The target is a DUF2917 domain-containing protein from Achromobacter.

Target sequence: MSFRLADGSTMLLKHALGVRIVCHAGTLWLSEYQRFDDSVLQAGDSITVGSDRDVVLSGLPDAQVALISQ

Starting antibody Fv, with VH and VL each numbered sequentially: VH: EVQLVESGGGLVQPGGSLRLSCAASGYTDSGKITNWVRQAPGKGLEWVGMILRDSGFTRYNQKFKDRFTISVDKSKNTLYLQMNSLRAEDTAVYYCARSYRDSENTMKEYWGQGTLVTVSS VL: DIQMTQSPSSLSASVGDRVTITCRASKTIDNRLAWYQQKPGKAPKLLIYSANILASGVPSRFSGSGSGTDFTLTISSLQPEDFATYYCQQYSPGSHTFGQGTKVEIK

The predicted pose of the binder on its target:
Amino acid sequence: MSFRLADGSTMLLKHALGVRIVCHAGTLWLSEYQRFDDSVLQAGDSITVGSDRDVVLSGLPDAQVALISQ
Amino acid sequence: EVQLVESGGGLVQPGGSLRLSCAASGYTDSGKITNWVRQAPGKGLEWVGMILRDSGFTRYNQKFKDRFTISVDKSKNTLYLQMNSLRAEDTAVYYCARSYRDSENTMKEYWGQGTLVTVSS
Amino acid sequence: DIQMTQSPSSLSASVGDRVTITCRASKTIDNRLAWYQQKPGKAPKLLIYSANILASGVPSRFSGSGSGTDFTLTISSLQPEDFATYYCQQYSPGSHTFGQGTKVEIK
């Protein structure tokens, strides 16, 4: 699934353990519920969600994002 | 052991410039945010901004955006805070801080000891 | 910008007292709130993050509560080493703000 997060837009992912999040363009800010340390993805970066905690994706300023189920 | 060391503080005249360094030792990791935080004598903590080491991506407290620049030299594992057009109110101890997760996935936060900048004629 | 307002600015307490410090955000920050302890001449030390999660190595007499805009740090039985200044911090993506601080002094 691919989509764009415009500046200031957010997306909430629930039950996303094992989902690979890919930033194709822009800057993607990733926050996990009950975590202090956020992740920031630039174009070409990816991260696989390591828990079932809620994940909030933010475009800062904007991002082109893909979610890949494993 | 993980350590952060700030340096480059000192006495500078109003309108002057100064570059602070934050050297990291004991590890290098990617994807983690490092913050600059300052504290004027007898006052509270104030967030200056942040940088992502790998890409040089930055965010700033809007109060400082026009005068302060955060950068990185990855080869030296060192971050910089360039401060221009300094004013008396910029007199403060400047800290760098970041988190690190150990092999047991335990989050730890590390602060340097700080470096003092005094802006005075 | 999100403002953080701490209360009180200072307090005097005795060893063994229960101490409560509050922090209010100008906008909802969900649970993205941290508490710090700072002693004179030292860098701040993280006590609590995510409003109520104790950082590693922090004594269990410290606890945090709240969500949204209203947050509380509690010290259940004040110890001599707890006389310090305490700060709350919001850490929303891309923008952080500290409260003004609360000085806890010996009575």
């Amino acid at each position: 699934m691919s989509f764009r997060l415009a500046d200031g837009s957010t997306m909430l992912l629930k039950h996303a353990l094992g989902v690979r999040i890919v930033c194709h363009a822009g800057t993607l800010w990733l926050s996990e519920y009950q975590r202090f340390d956020d992740s920031v993805l630039q174009a070409g970066d990816s991260i696989t969600v390591g828990s079932d905690r809620d994940v909030v994706l933010s475009g800062l300023p904007d991002a082109q994002v893909a979610l890949i189920s494993q | 052991e993980v350590q952060l060391v700030e340096s480059g503080g000192g006495l500078v005249q109003p309108g002057g410039s100064l570059r602070l360094s934050c050297a990291a030792s004991g590890y290098t990791d990617s994807g983690k945010i490092t913050n600059w935080v300052r504290q004027a004598p007898g006052k509270g903590l104030e967030w200056v901004g942040m940088i992502l080491r790998d890409s040089g991506f930055t965010r700033y407290n809007q109060k400082f955006k026009d005068r302060f620049t955060i950068s990185v030299d990855k080869s030296k594992n060192t971050l910089y805070l360039q401060m221009n057009s300094l004013r008396a109110e910029d007199t403060a101890v400047y800290y760098c801080a970041r988190s690190y997760r150990d092999s047991e996935n335990t989050m730890k936060e590390y602060w340097g000891q700080g470096t003092l900048v005094t802006v005075s004629s | 910008d999100i403002q953080m307002t701490q209360s009180p600015s200072s307090l005097s307490a005795s060893v063994g007292d229960r101490v409560t410090i509050t922090c209010r955000a100008s906008k909802t920050i969900d649970n993205r709130l941290a508490w710090y302890q700072q002693k004179p001449g030292k860098a701040p030390k993280l006590l609590i993050y995510s409003a109520n999660i104790l950082a590693s190595g922090v004594p269990s007499r410290f606890s945090g509560s709240g969500s949204g805009t209203d947050f509380t740090l509690t010290i259940s039985s004040l110890q001599p080493e707890d006389f310090a200044t305490y700060y709350c911090q919001q850490y929303s993506p891309g923008s952080h703000t500290f409260g003004q601080g609360t000085k806890v002094e010996i009575k």

All structures and binding changes described here are predictions of a computational model, not experimental observations.

## Candidate 1: two VL tyrosines

What does VL Y49I+Y91H do to the starting design?

It is predicted to impair binding severely, so the start remains the incumbent, the best design so far. VL Tyr49 in the framework and VL Tyr91 in CDR-L3 both lie against target Phe36. The candidate cannot be placed reliably on the target, perhaps because isoleucine and the smaller, more polar histidine enclose that ring less well.

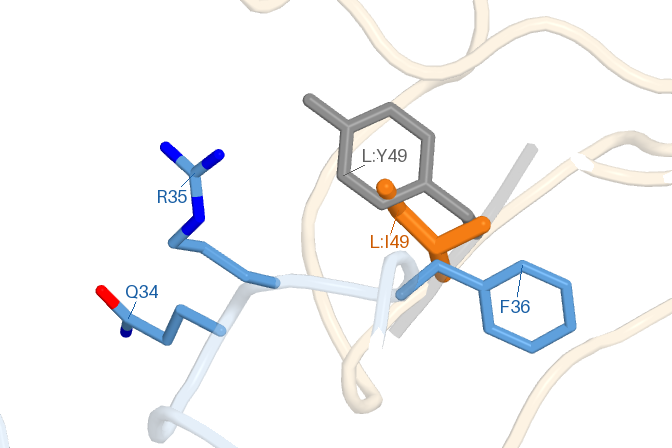
VL Y49I near target Gln34, Arg35 and Phe36, with the old side chain gray, the new one orange and target residues blue. Here and below, any dashes link polar atoms that lie close in one sampled model; only those that persist from model to model count as bonds in the text.

## Candidate 2: CDR-H1 and CDR-H2

How does VH K32R+I33Y+L52M fare?

The modelled interaction gets much weaker, and the edits are dropped. In the incumbent, VH Ile33 touches target Trp29 and Val40, VH Leu52 touches the same valine, and VH Lys32 has no stable partner. A bulky tyrosine may crowd this hydrophobic patch, but there is no dependable new pose to confirm it.

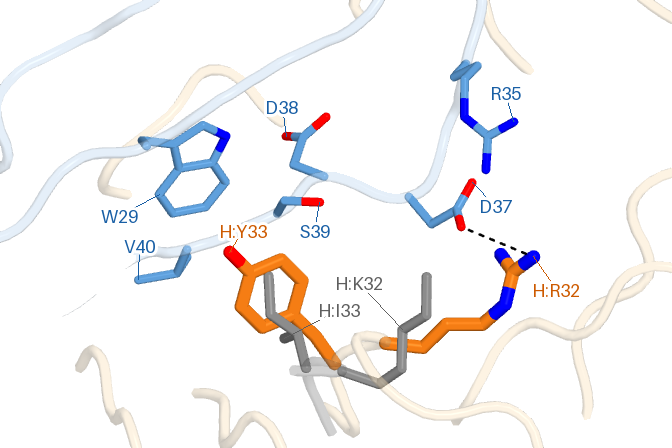
VH I33Y+K32R near target Trp29, Asp37, Asp38 and Val40.

## Candidate 3: a charge in CDR-H3

What happens when VH R101Q replaces a positive charge with a neutral amide?

The predicted effect is positive, and this becomes the incumbent. VH Arg101 forms a salt bridge with target Asp37 but sits near the positive target Arg35. Glutamine still touches both, hydrogen-bonds to them through its backbone, and bonds to the backbone of target Phe36 and Asp37. Relief from repulsion, along with these bonds, plausibly outweighs the lost salt bridge.

Elsewhere, VH Gly31 gains a backbone-to-backbone hydrogen bond with target Val40 and VH Lys32 reaches target Asp37 and Asp38, while some packing is lost, including VH Ile33 against target Val40.

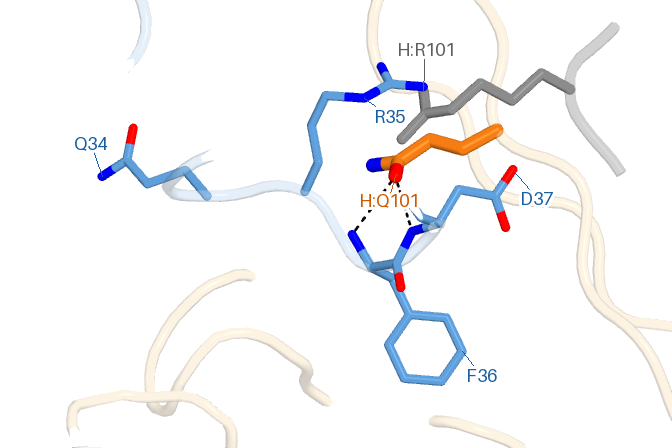
VH R101Q near target Arg35, Phe36 and Asp37, with the old binder laid onto the new pose.

## Candidate 4: CDR-H2 and CDR-H3

What comes of VH L52S+S55T+S99R?

The candidate is expected to be a stronger binder, and all three edits are carried forward. In CDR-H3, VH Ser99 only rests against target Phe36, whereas the longer arginine also hydrogen-bonds to its backbone and touches target Asp37, whose negative charge may suit it.

In CDR-H2, VH Thr55 trades the serine's packing on target Gln42 for a hydrogen bond from its own backbone, and reaches target Asp45. VH Ser52 gives up most of the leucine's contact with target Val40 and Gln42. The new polar contacts may repay that loss, though no single edit can be credited.

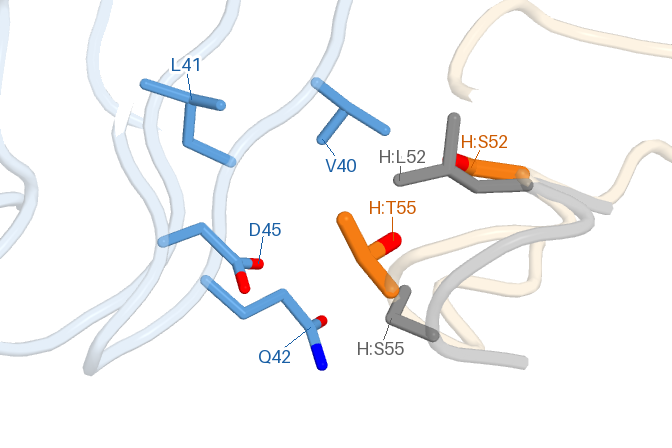
VH S55T+L52S near target Val40, Gln42 and Asp45, with the old binder laid onto the new pose.

## Candidate 5: the CDR-L3 glycine

How does the design respond to VL G94V?

The edit is computed to be highly unfavorable and is discarded. VL Gly94 only grazes target Trp29 and Leu60, and with valine no convincing complex emerges. The branched side chain may lack room, or the loop may need a backbone shape that glycine adopts more easily.

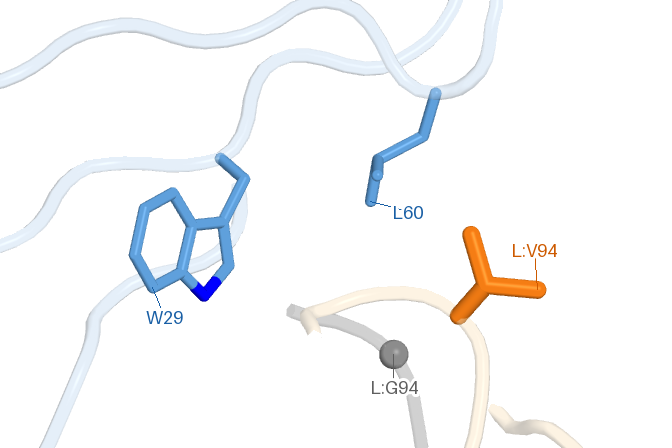
VL G94V beside target Trp29 and Leu60.

## Candidate 6: both CDR3 loops

What is the effect of VH Q101R+N105G with VL S92F?

The predicted effect is strongly negative, and the incumbent stays. VH Gln101 now hydrogen-bonds to target Arg35, and arginine replaces that bond with a close approach of like charges, a likely cost. VH position 105 makes no lasting contact either way. VL Phe92 reaches target Val56 where serine has no partner, but VH Phe57 loses target Trp29 and VH Thr55 loses its bond to target Gln42.

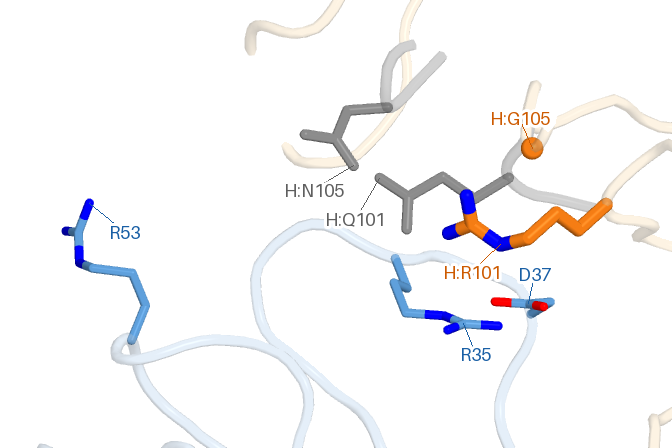
VH Q101R+N105G with target Arg35, Asp37 and Arg53.

## Candidate 7: two polar replacements

What follows from pairing VH M107D with VL P93S?

The modelled interaction gets weaker, so neither edit is kept. VH Met107 in CDR-H3 lies across target Arg35, Phe36 and Asp37. Aspartate gains a salt bridge to the first and a hydrogen bond to the backbone of the second, but loses the third. In CDR-L3, VL Pro93 rests on target Trp29, which serine only brushes. VH Lys32 also loses hydrogen bonds to target Asp37 and Ser39. The new salt bridge apparently cannot cover these losses.

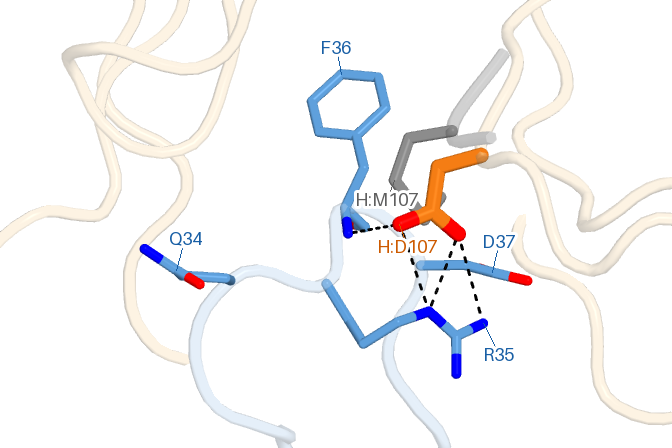
VH M107D beside target Arg35, Phe36 and Asp37.

## Candidate 8: CDR-L1 and CDR-L3

And what about VL D30Y+P93S?

This candidate is expected to be a much weaker binder and is set aside. VL Asp30 has no regular target partner, while VL Pro93 offers target Trp29 a rigid, nonpolar ring. Losing that ring is again a suspect, but the new binding geometry is uncertain and the tyrosine may contribute.

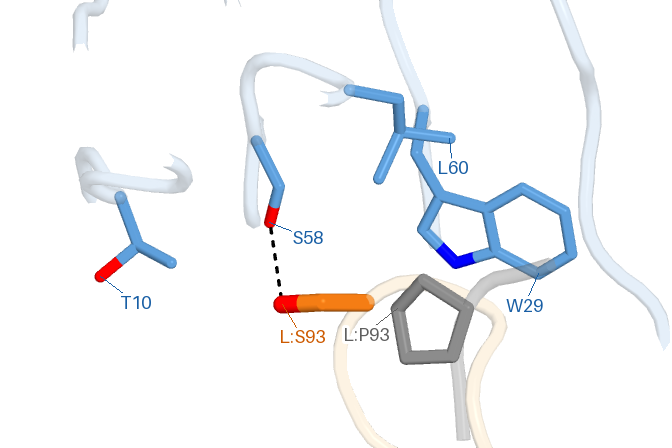
VL P93S near target Trp29, Ser58 and Leu60.

## Candidate 9: redistributing acidic residues

Where does VH E104N with VL D30Y+N31D lead?

The combination is predicted to impair binding, leaving the incumbent in place. None of the original residues holds a steady contact, nor does the new VH Asn104 in CDR-H3. In CDR-L1, VL Tyr30 meets target Val56, and VL Asp31 touches target Tyr33 and bonds to the backbone of target Gln34. However, VH Lys32 loses its hydrogen bonds to target Asp37 and Ser39, and VH Ile33 leaves target Val40. Gains on VL seem to come at the expense of CDR-H1.

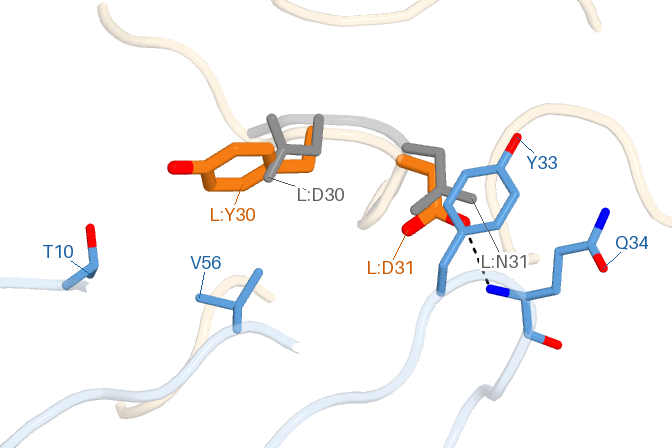
VL D30Y+N31D near target Tyr33, Gln34 and Val56, with the old binder laid onto the new pose.

## Candidate 10: two leucines

How do the leucines of VL Y49L+P93L perform?

They are computed to be very unfavorable and are not retained. VL Leu49 still touches target Phe36, and VL Leu93 keeps target Trp29 while adding Leu60, so the local contacts do not explain the drop. Farther off, VH Lys32 and Ile33 lose packing against target Asp37 and Val40 respectively, suggesting that the new shapes shift how the antibody sits.

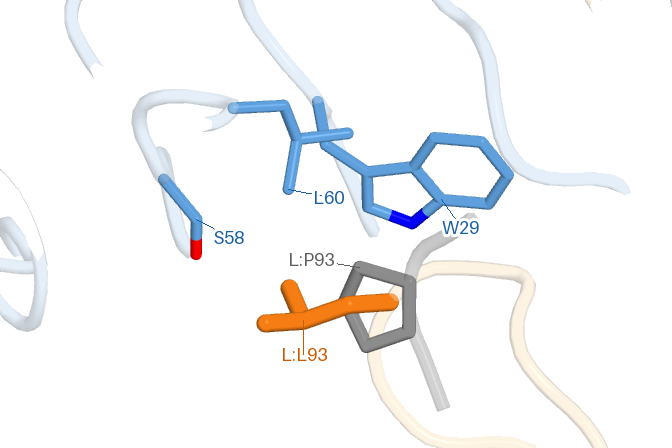
VL P93L near target Trp29, Ser58 and Leu60.

## Candidate 11: a larger ring in CDR-H2

What does VH F57W change?

Its predicted effect is negative, so phenylalanine stays. Either ring contacts target Thr27, Trp29, Val40, Gln42 and Leu60. With tryptophan, though, VH Thr55 loses its bond to target Gln42 and its contact with Asp45, and VH Arg59 loses its bond to the backbone of target Leu60. The larger ring probably displaces its neighbors without finding new partners.

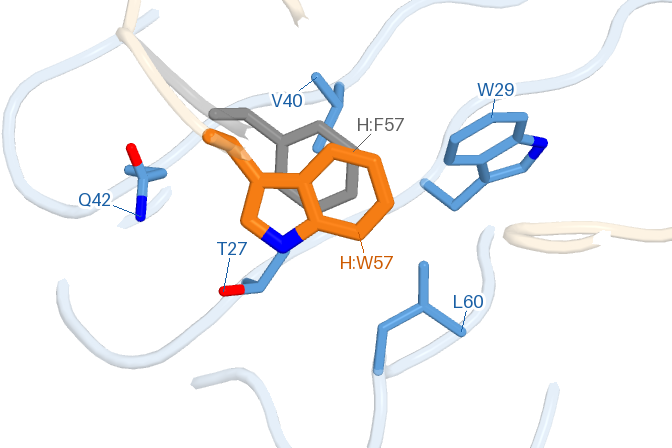
VH F57W among target Thr27, Trp29, Val40, Gln42 and Leu60.

## Candidate 12: leucine and methionine in VH

How does VH F57L+E109M compare with the incumbent?

The modelled interaction gets far weaker, and the pair is rejected. The edits remove the broad ring of VH Phe57 from the patch around target Trp29 and replace VH Glu109, a CDR-H3 residue touching target Phe36. Leucine may cover the patch poorly, although no trustworthy pose is available and neither edit is tested alone.

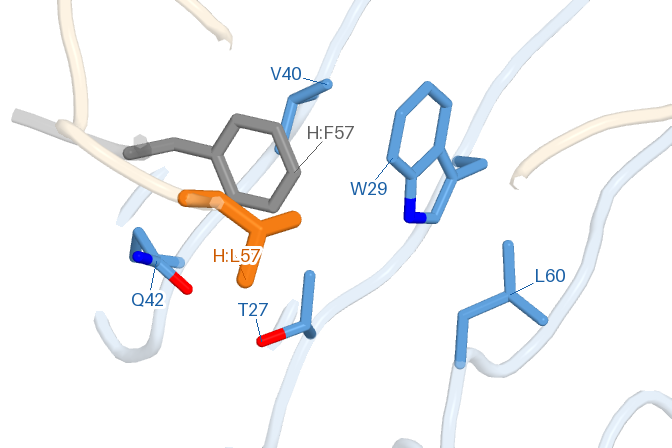
VH F57L with target Thr27, Trp29, Val40, Gln42 and Leu60.

## Candidate 13: edits in three loops

What results from VH K32Y+N105Q with VL S50F?

The set is predicted to impair binding greatly and goes no further. Although near target Arg35, VH Lys32 in CDR-H1 forms a salt bridge with target Asp37 and hydrogen-bonds to that residue's backbone and to target Ser39. VH Asn105 has no stable contact, and VL Ser50 in CDR-L2 only skims target Gln34 and Arg35. The new contacts are unresolved, but tyrosine cannot supply the salt bridge, which may be part of the cost.

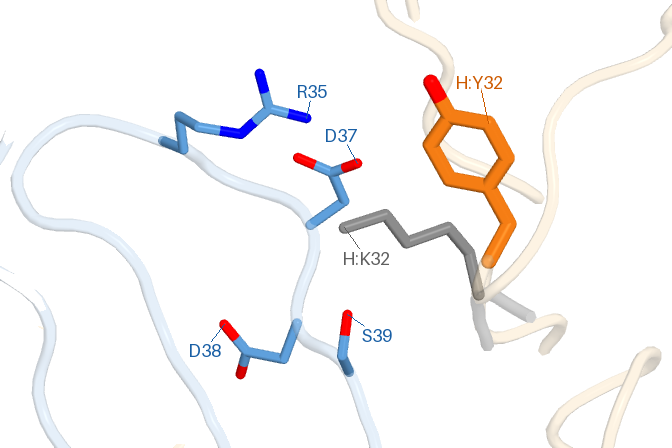
VH K32Y near target Arg35, Asp37, Asp38 and Ser39.

## Candidate 14: neighbors in CDR-H3

What happens with VH N105G+T106N?

The pair is predicted to improve binding and gives the new incumbent. Neither position holds a steady target contact before or after, and VH Glu109 loses its packing against target Phe36, so contacts do not account for the gain. A change in the loop's preferred shape is one possibility.

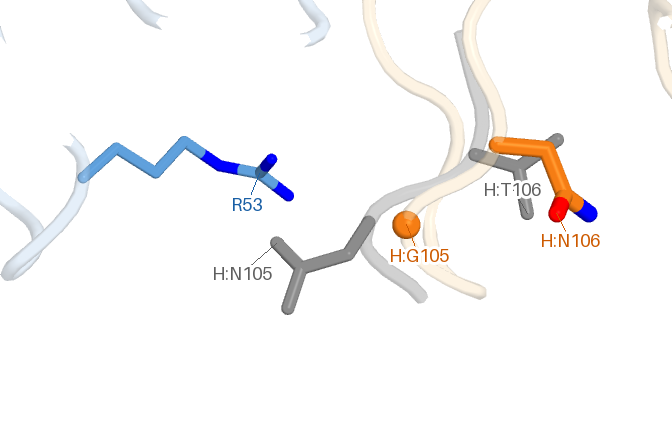
VH N105G+T106N with target Arg53.

## Candidate 15: arginine and serine

How does VH Q101R with VL P93S play out in this incumbent?

A far weaker binder is expected, and both edits are dropped. They remove the amide that bonds to target Arg35 and the proline that lies against target Trp29. The model settles on no reliable arrangement, but charge repulsion plus lost packing would fit the earlier candidates carrying these edits.

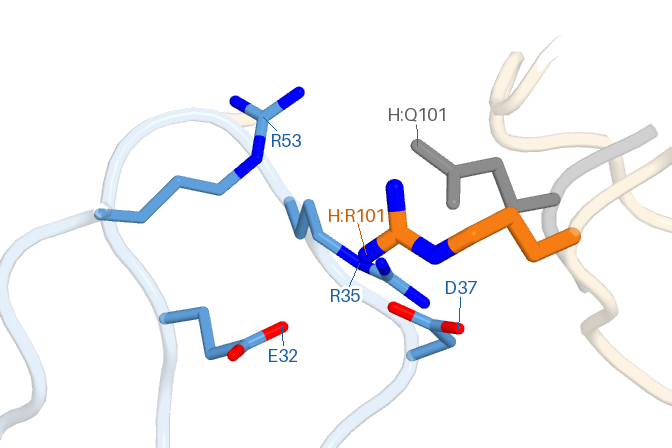
VH Q101R near target Glu32, Arg35, Asp37 and Arg53, with the candidate laid onto the earlier design's pose.

## Candidate 16: two glycines

What if VH G31S and VL G94M give two glycines side chains?

The change is computed to be strongly unfavorable, so both glycines remain. VH Gly31 in CDR-H1 bonds backbone to backbone with target Val40, and VL Gly94 lightly touches target Trp29 and Leu60. Side chains may obstruct these approaches, though the candidate's placement is too uncertain to tell. The VL G94V result suggests that editing that position could be enough.

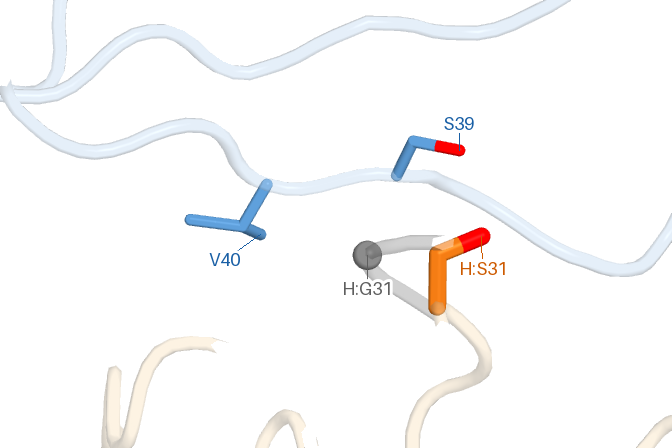
VH G31S beside target Ser39 and Val40.

## Candidate 17: CDR-H3 and CDR-L1

What does VH Q101R do alongside VL D30Y+N31D?

The predicted effect is sharply negative, and the incumbent holds. VH Arg101 makes a salt bridge with target Asp37, but exchanges glutamine's hydrogen bond to target Arg35 for a like-charge encounter. Two previously unengaged positions reach the target: VL Asp31 meets target Tyr33 and Gln34, and VL Tyr30 grazes target Thr10. Meanwhile, VH Gly31 and Lys32 lose their bonds to the target backbone. Repulsion and a loosened CDR-H1 may both contribute.

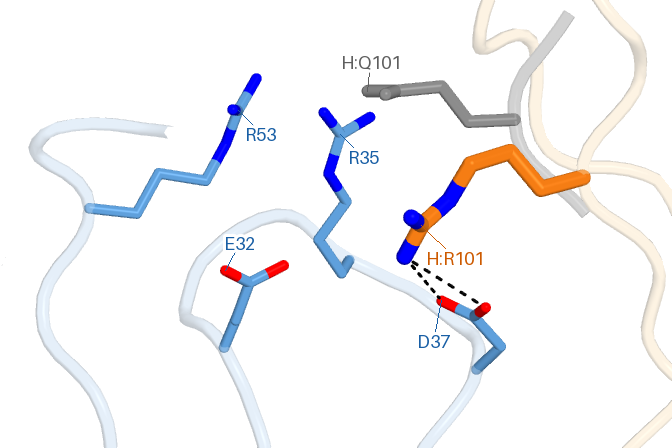
VH Q101R with target Glu32, Arg35, Asp37 and Arg53.

## What the target wants

Which design comes out best?

Candidate 14, carrying VH L52S+S55T+S99R+R101Q+N105G+T106N and an unchanged VL, is expected to be a much stronger binder than the start, and its interface is modelled with confidence.

Final sequence: VH: EVQLVESGGGLVQPGGSLRLSCAASGYTDSGKITNWVRQAPGKGLEWVGMISRDTGFTRYNQKFKDRFTISVDKSKNTLYLQMNSLRAEDTAVYYCARRYQDSEGNMKEYWGQGTLVTVSS VL: DIQMTQSPSSLSASVGDRVTITCRASKTIDNRLAWYQQKPGKAPKLLIYSANILASGVPSRFSGSGSGTDFTLTISSLQPEDFATYYCQQYSPGSHTFGQGTKVEIK

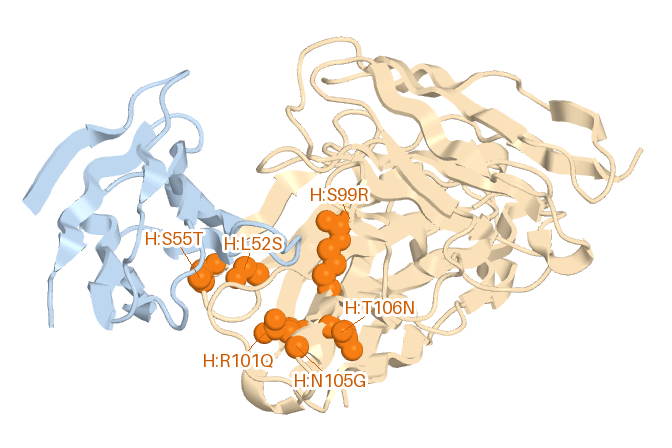
The final complex, with the target pale blue, the binder pale orange and side chains that differ from the start as orange spheres.

What do the predictions favor?

Along the target loop holding Arg35, Phe36 and Asp37, they favor nonpolar packing around the phenylalanine, supplied by VL Leu46, Tyr49 and Tyr91 and VH Met107, together with carefully placed charge. Positive VH Lys32 and Arg99 sit by target Asp37, while VH position 101, facing target Arg35, does better with neutral glutamine. That is the only gain traced to a single edit.

Around target Trp29 and Val40, they favor close-fitting hydrophobic residues: VH Ile33, Met50 and Phe57, and VL Pro93. Hydrogen bonds border this patch, from VH Gly31, Thr55 and Arg59 to target Val40, Gln42 and Leu60 respectively.

The predictions argue against arginine at VH 101, tryptophan at VH 57 and valine at VL 94. Evidence from combined edits also discourages replacing VL Tyr49 or Pro93. More broadly, they favor preserving the CDR-H1 and CDR-H2 contacts over adding a salt bridge or a peripheral contact at their expense.